# A minibinder for invasion protein IagB

The target is invasion protein IagB from *Tatumella*.

Target sequence: MDRGLLCFLLLLSWPGCAADCFEQAARHYHLNADLLRAISQVESQGEAGSIGLNRDAQGRVISRDYGLMQINSTHIAALIREHRIHQATDLLRDPCLNIDTGAGILARHLSYCGNNWACLATYNTGFLQGRDQARRRYIHKVYLAYMMYSQRKAG

Starting binder: VDYSKMNRAELEKADAELEAKVQKLMALHGWPKKGEKPTPADMKEAVEIAAKINEIIDLLDAM

Folding the sequences together gives this model.
Amino acid sequence: MDRGLLCFLLLLSWPGCAADCFEQAARHYHLNADLLRAISQVESQGEAGSIGLNRDAQGRVISRDYGLMQINSTHIAALIREHRIHQATDLLRDPCLNIDTGAGILARHLSYCGNNWACLATYNTGFLQGRDQARRRYIHKVYLAYMMYSQRKAG
Amino acid sequence: VDYSKMNRAELEKADAELEAKVQKLMALHGWPKKGEKPTPADMKEAVEIAAKINEIIDLLDAM
């Protein structure tokens, strides 16, 4: 009720209240904001500084995943060319940038294979064959997190 | 149900049954549309399923 007013004075110095990055990205790409929150929860547990390491069969790091939406390092060159970032660590320091970047990647996948849960799973696994079990597990995690975030707003 | 009294096989079966319930909920509701909200009953069911799955995973990881 009055908690919004208390946030008013703190928001001038606290970015969490000044802009809901998930709502902004959802509007930008015409997506559901709670779906984006769910993806971030599954990918990084909400940790903006999270770095995932992807390894080959010999244990060598072949790519990294950055921040809230776990943006894969294969996107970095294009993001720099598009003037979206200057360097990969911008994706750790700027939560709204990270979330908008992830939403854009998801939107591109959905434009390719449709607005459906199977297509959403390609955000995590890419378009590789033989990943049906991993995709199904990922979809279920995201779905359950989506329902939890939707409950909070309904309540 | 007390998951802490189950062995690995029983926990894995319980997890599979909960995952099947998730799949049924997803099939019923489809893709989240802009501005669409699930029903309160379905949100409550999903939250309860999530809590149970998380408990089972924690127990399996401790084995």
């Amino acid at each position: 009720m009055d908690r919004g007013l208390l946030c008013f004075l703190l928001l001038l110095s606290w970015p969490g209240c000044a802009a809901d990055c998930f709502e902004q990205a959802a509007r930008h790409y015409h997506l559901n904001a709670d779906l984006l929150r769910a993806i971030s929860q599954v990918e990084s547990q909400g940790e903006a500084g999270s770095i995932g390491l992807n390894r080959d069969a010999q244990g060598r790091v072949i790519s990294r995943d950055y921040g809230l939406m776990q943006i894969n390092s294969t996107h970095i060159a294009a993001l720099i060319r598009e003037h979206r970032i200057h360097q990969a660590t911008d994706l750790l320091r700027d939560p709204c940038l990270n979330i908008d970047t992830g939403a854009g990647i998801l939107a591109r996948h959905l434009s390719y294979c449709g607005n459906n849960w199977a297509c959403l799973a390609t955000y995590n696994t890419g378009f590789l064959q033989g990943r049906d079990q991993a995709r199904r597990r990922y979809i279920h995690k995201v779905y359950l997190a989506y329902m939890m975030y939707s409950q909070r707003k309904a309540g | 149900v007390d998951y802490s009294k189950m062995n690995r096989a029983e926990l894995e079966k319980a997890d599979a049954e909960l995952e099947a319930k998730v799949q049924k909920l997803m099939a019923l509701h489809g893709w989240p549309k802009k501005g669409e909200k699930p029903t309160p009953a379905d949100m409550k069911e999903a939250v309860e399923i999530a809590a149970k799955i998380n408990e089972i995973i924690d127990l399996l990881d401790a084995m």

All structures and outcomes here were predicted by computer, not measured in an experiment.

## The binder's helical face

Round 1 made the edit V47R in the binder's second helix, where Val47 lay against target Met148. The predicted interaction benefited, and the edit was kept. Arg47 still touched Met148, while new contacts formed elsewhere, including binder Asp42 with target Met147. Arginine may suit this site because its stem can pack while its charged tip stays hydrated.

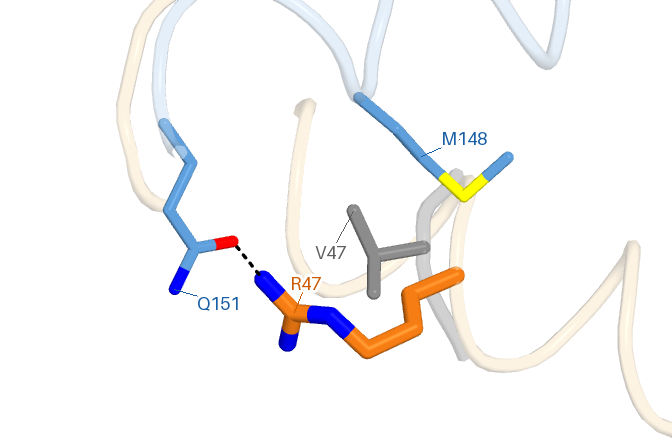
V47R beside target Met148 and Gln151, with the old side chain gray, the new one orange and target residues blue. In every panel, a dashed line is a polar contact in that particular model; a bond that most other predictions lack is treated as absent in the text.

Round 2 replaced that arginine, still against target Met148, through R47M. Predicted affinity fell sharply below that of the best design so far, so Arg47 stayed. Met47 touched target Leu144 instead, and the contact between binder Asp42 and target Met147 disappeared. Length without a polar tip was apparently insufficient.

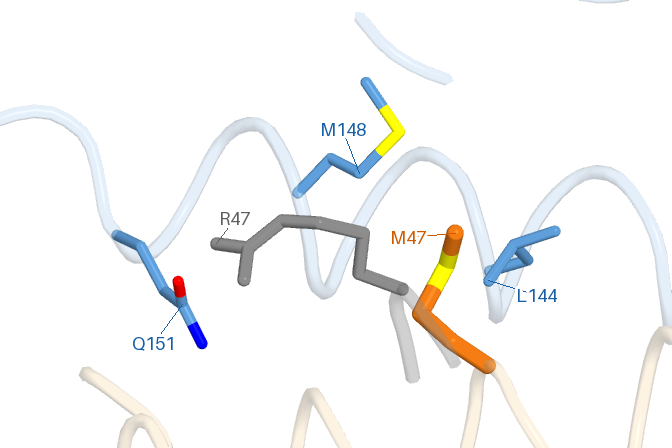
R47M with target Leu144, Met148 and Gln151.

Round 3 introduced I57F farther along the helix, where Ile57 only grazed target Arg137. The edit was expected to raise affinity and was carried forward. Phe57 rested against target Gln133, Arg136 and Arg137, and the binder shifted, its Asp15 and Glu19 forming salt bridges with Arg136. With so much moving, the gain could not be assigned to the ring's own contacts.

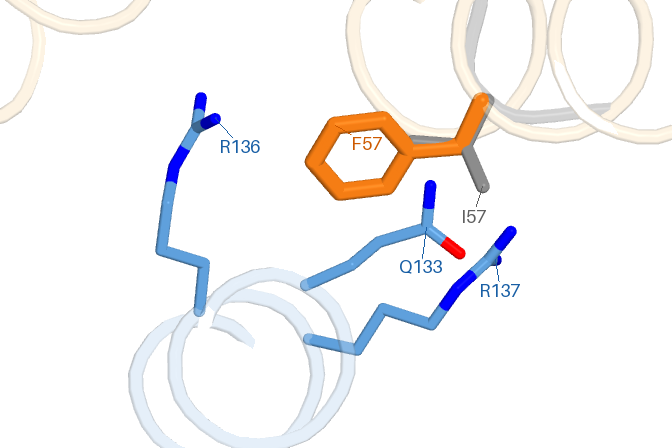
I57F with target Gln133, Arg136 and Arg137, the old binder overlaid on the new pose.

Round 4 tested E19M in the first helix, where Glu19 paired with target Arg136 and hydrogen-bonded to target His140. The edit was predicted to be detrimental to binding and was dropped. Met19 lay against target Arg137 and His140, but nonpolar contact probably could not replace a carboxylate on this basic patch.

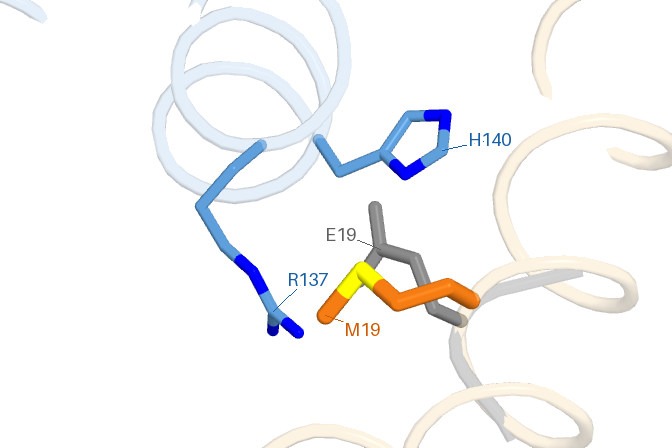
E19M with target Arg137 and His140, the old binder overlaid on the new pose.

## The loop and the second helix

Round 5 placed K34Q in the binder's loop, where Lys34 scarcely reached target Asn32. The modelled interaction was essentially unaffected, and Lys34 was retained. Gln34 met target His30 and Leu31, while a shifted pose moved the salt bridges of binder Asp15 and Glu19 from target Arg136 to Arg137. The exchange may have been roughly even.

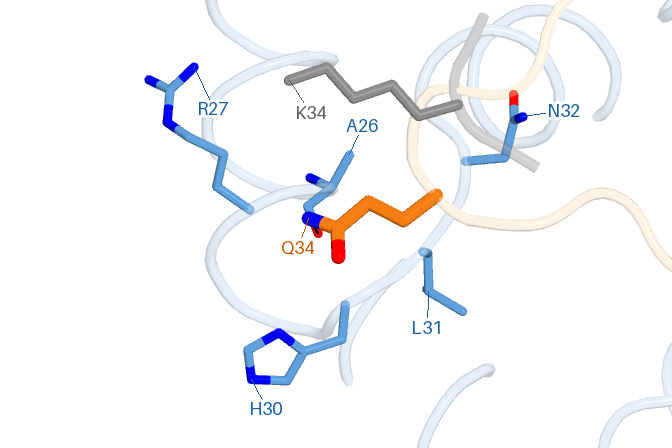
K34Q near target His30, Leu31 and Asn32.

Round 6 made A46G in the second helix, removing a methyl group that touched target Tyr143 and Met147. With glycine there, computed affinity fell, so alanine stayed. Gly46 only brushed target Leu144, Met147 and Met148. Lost packing and glycine's low helix propensity could both have contributed.

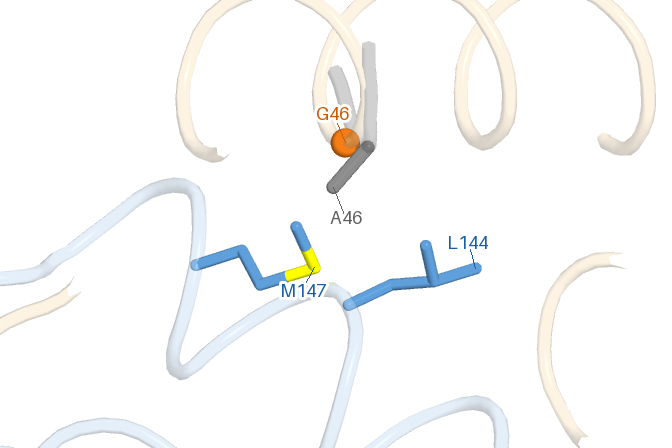
A46G with target Leu144 and Met147, the old binder overlaid on the new pose.

Round 7 tried K37R at a loop lysine in marginal contact with target Ser150, Lys153 and Ala154. The edit was expected to leave affinity about the same and was not adopted. Arg37 lay along Lys153 and hydrogen-bonded to its backbone, perhaps gaining little over bonding with water.

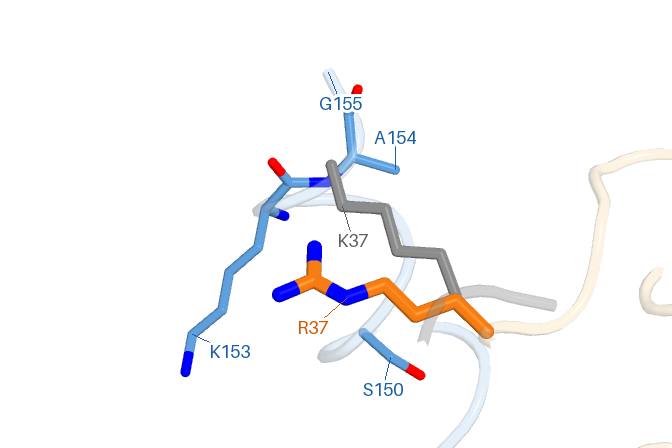
K37R with target Ser150, Lys153, Ala154 and Gly155.

Round 8 applied D58E to the second helix, lengthening an acid that formed a salt bridge with target Arg137. This was predicted to harm binding, and Asp58 remained. Glu58 found no lasting partner, and the pose shifted, separating binder Asp15 and Glu19 from target Arg136. Since the charge was unchanged, its placement probably mattered.

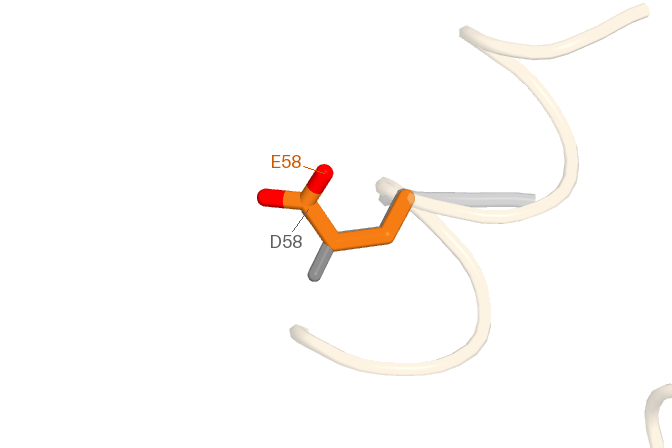
D58E, the old binder overlaid on the new pose, with no target residue near enough to draw.

Round 9, F57N, removed the binder ring that touched target Gln133, Arg136 and Arg137. The predicted interaction changed little, and Phe57 was retained. Asn57 made no persistent contact, but the binder moved, pairing its Asp15 and Glu19 with Arg137 instead of Arg136 and bringing its Val22 against target Leu144. This rearrangement may have compensated for the ring.

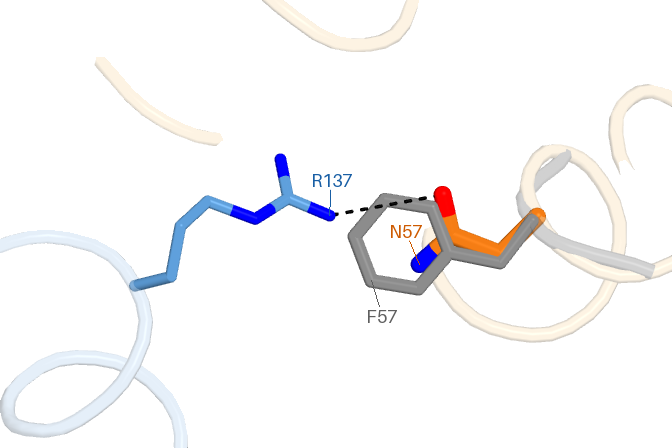
F57N with target Arg137, the old binder overlaid on the new pose.

Round 10 introduced K33Q in the loop, where Lys33 had a backbone hydrogen bond with target Asn32. Predicted affinity held steady, and the edit was set aside. Gln33 bonded to the backbone of target His30 and touched target Leu31 and Asn32. The cost of shedding water may have cancelled any benefit.

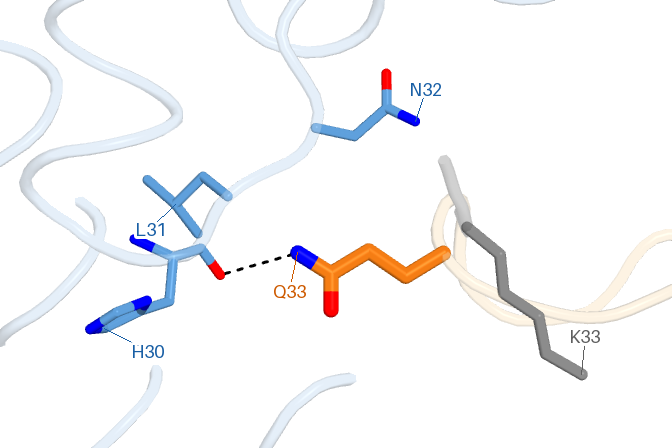
K33Q with target His30, Leu31 and Asn32.

Round 11 revisited binder Phe57, lying against target Gln133, Arg136 and Arg137, with F57L. The edit was expected to lower affinity greatly and was rejected. Leu57 touched only Arg137, and hydrogen bonds from binder Asn54 to Arg137 and binder Asp61 to Gln133 were lost. Leucine may have given up the ring's contacts without the compensating movement seen with asparagine.

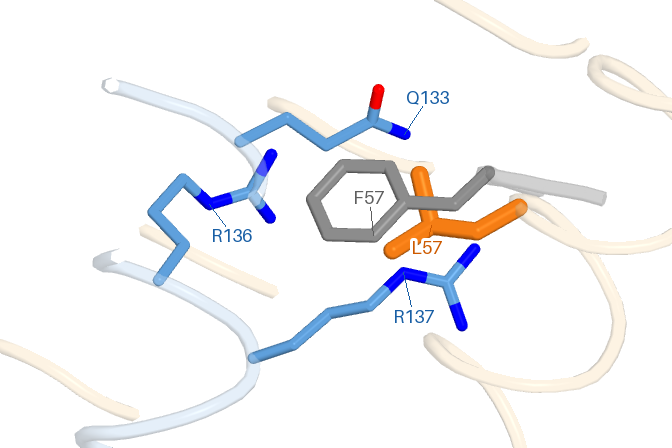
F57L with target Gln133, Arg136 and Arg137.

## The loop's nonpolar contacts

Round 12 made W31N at a loop tryptophan nestled among target Leu35, Leu110, Asn115, Asn116, Trp117 and Leu120. The modelled interaction suffered severely, so Trp31 stayed. Asn31 reached only Asn115, forming a hydrogen bond. A small amide presumably left this largely hydrophobic pocket unfilled.

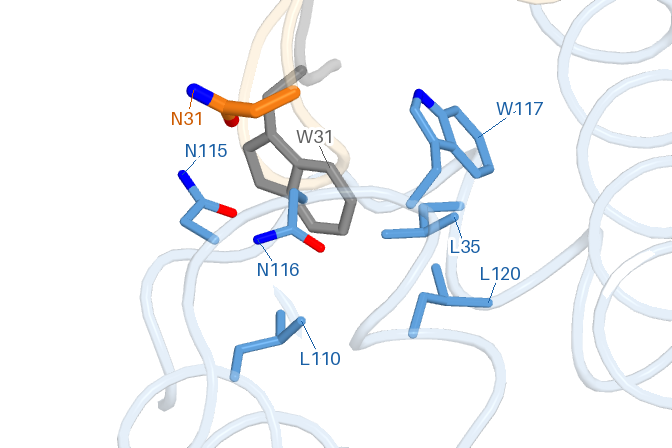
W31N among target Leu35, Leu110, Asn115, Asn116, Trp117 and Leu120.

Round 13 tested P38N, where the loop's Pro38 touched target Met147 and had a backbone hydrogen bond with target Gln151. Computed affinity declined, and proline was retained. Asn38 kept the Met147 contact and hydrogen-bonded to target Tyr146 and Ser150, but the Gln151 bond and the salt bridges to target Arg136 disappeared. Proline's rigidity may have helped position the binder.

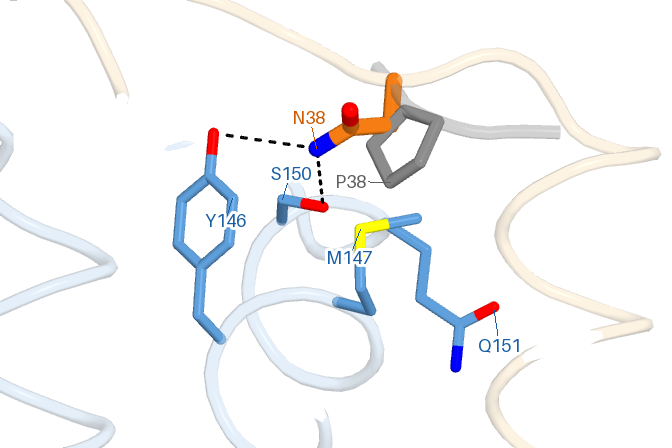
P38N with target Tyr146, Met147, Ser150 and Gln151.

Round 14 exchanged aromatic rings with W31Y, in the pocket where binder Trp31 met target Trp117 and the nearby leucines. The edit was expected to lower affinity and was dropped. Tyr31 touched the same residues, but the pose shifted and the salt bridges to target Arg136 broke. Its smaller ring probably filled the pocket better than asparagine but less well than tryptophan.

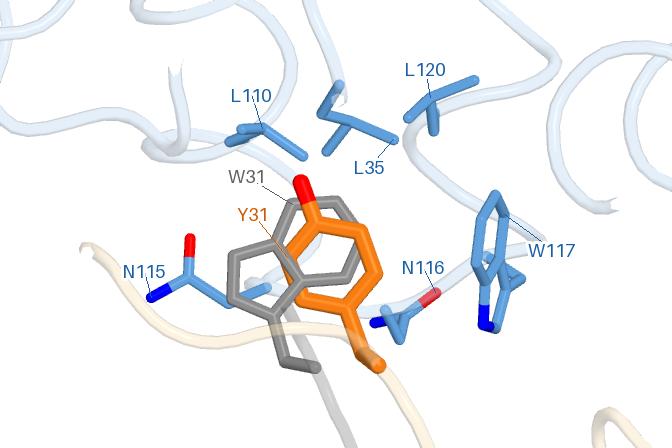
W31Y among target Leu35, Leu110, Asn115, Asn116, Trp117 and Leu120.

## Around target Tyr143 and Leu144

Round 15 introduced A50V in the second helix, where Ala50 now made only glancing contact with target His140 and Leu144. The edit was predicted to benefit binding and joined the best design so far. Val50 packed against both residues, and binder Arg47 also reached Leu144, although some contacts elsewhere were lost. The added methyl groups likely filled a gap.

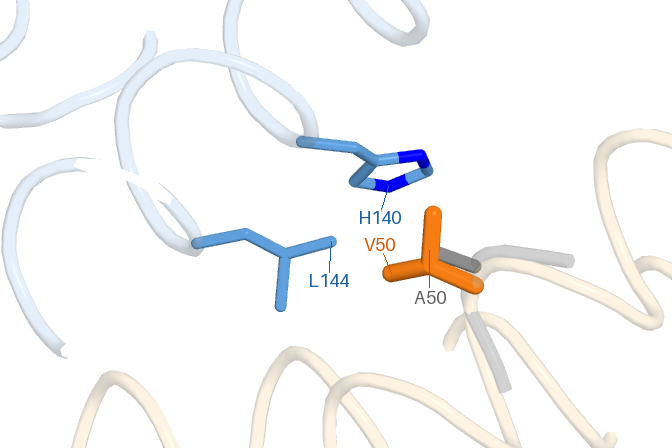
A50V with target His140 and Leu144.

Round 16 made H29M in the first helix, where His29 hydrogen-bonded to target Tyr143 and touched target Met147. The predicted interaction was largely unaffected, so His29 remained. Met29 lay against target Trp117, Tyr143 and Tyr146, and this packing may have offset the missing hydrogen bond.

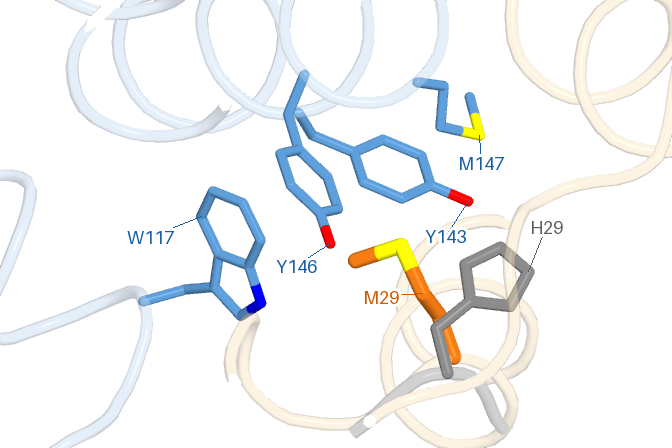
H29M with target Trp117, Tyr143, Tyr146 and Met147.

## The whole interface

The best design overall carried V47R, A50V and I57F. It was predicted to bind far better than the starting binder, with a confidently modelled interface.

Final binder: VDYSKMNRAELEKADAELEAKVQKLMALHGWPKKGEKPTPADMKEAREIVAKINEIFDLLDAM

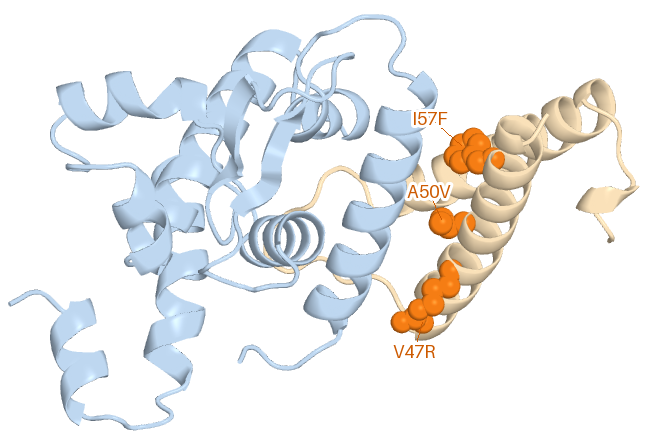
The final complex, with the target pale blue, the binder pale orange and side chains that differ from the start as orange spheres.

The predictions favor a binder with tryptophan at position 31, filling the pocket beside target Trp117, and proline at 38. Along the target helix from His140 to Met148, they favor alanine over glycine at binder position 46, arginine over valine or methionine at 47, and valine over alanine at 50. Opposite target Arg136 and Arg137, they favor well-placed acids: glutamate at 19 and the shorter aspartate at 58.

Binder position 57 followed no simple size rule, since phenylalanine and asparagine fared similarly while isoleucine and especially leucine fared worse. Positions 29, 33, 34 and 37 tolerated the edits tried without predicted gain. The changes most strongly disfavored were asparagine at 31, methionine at 47 and leucine at 57.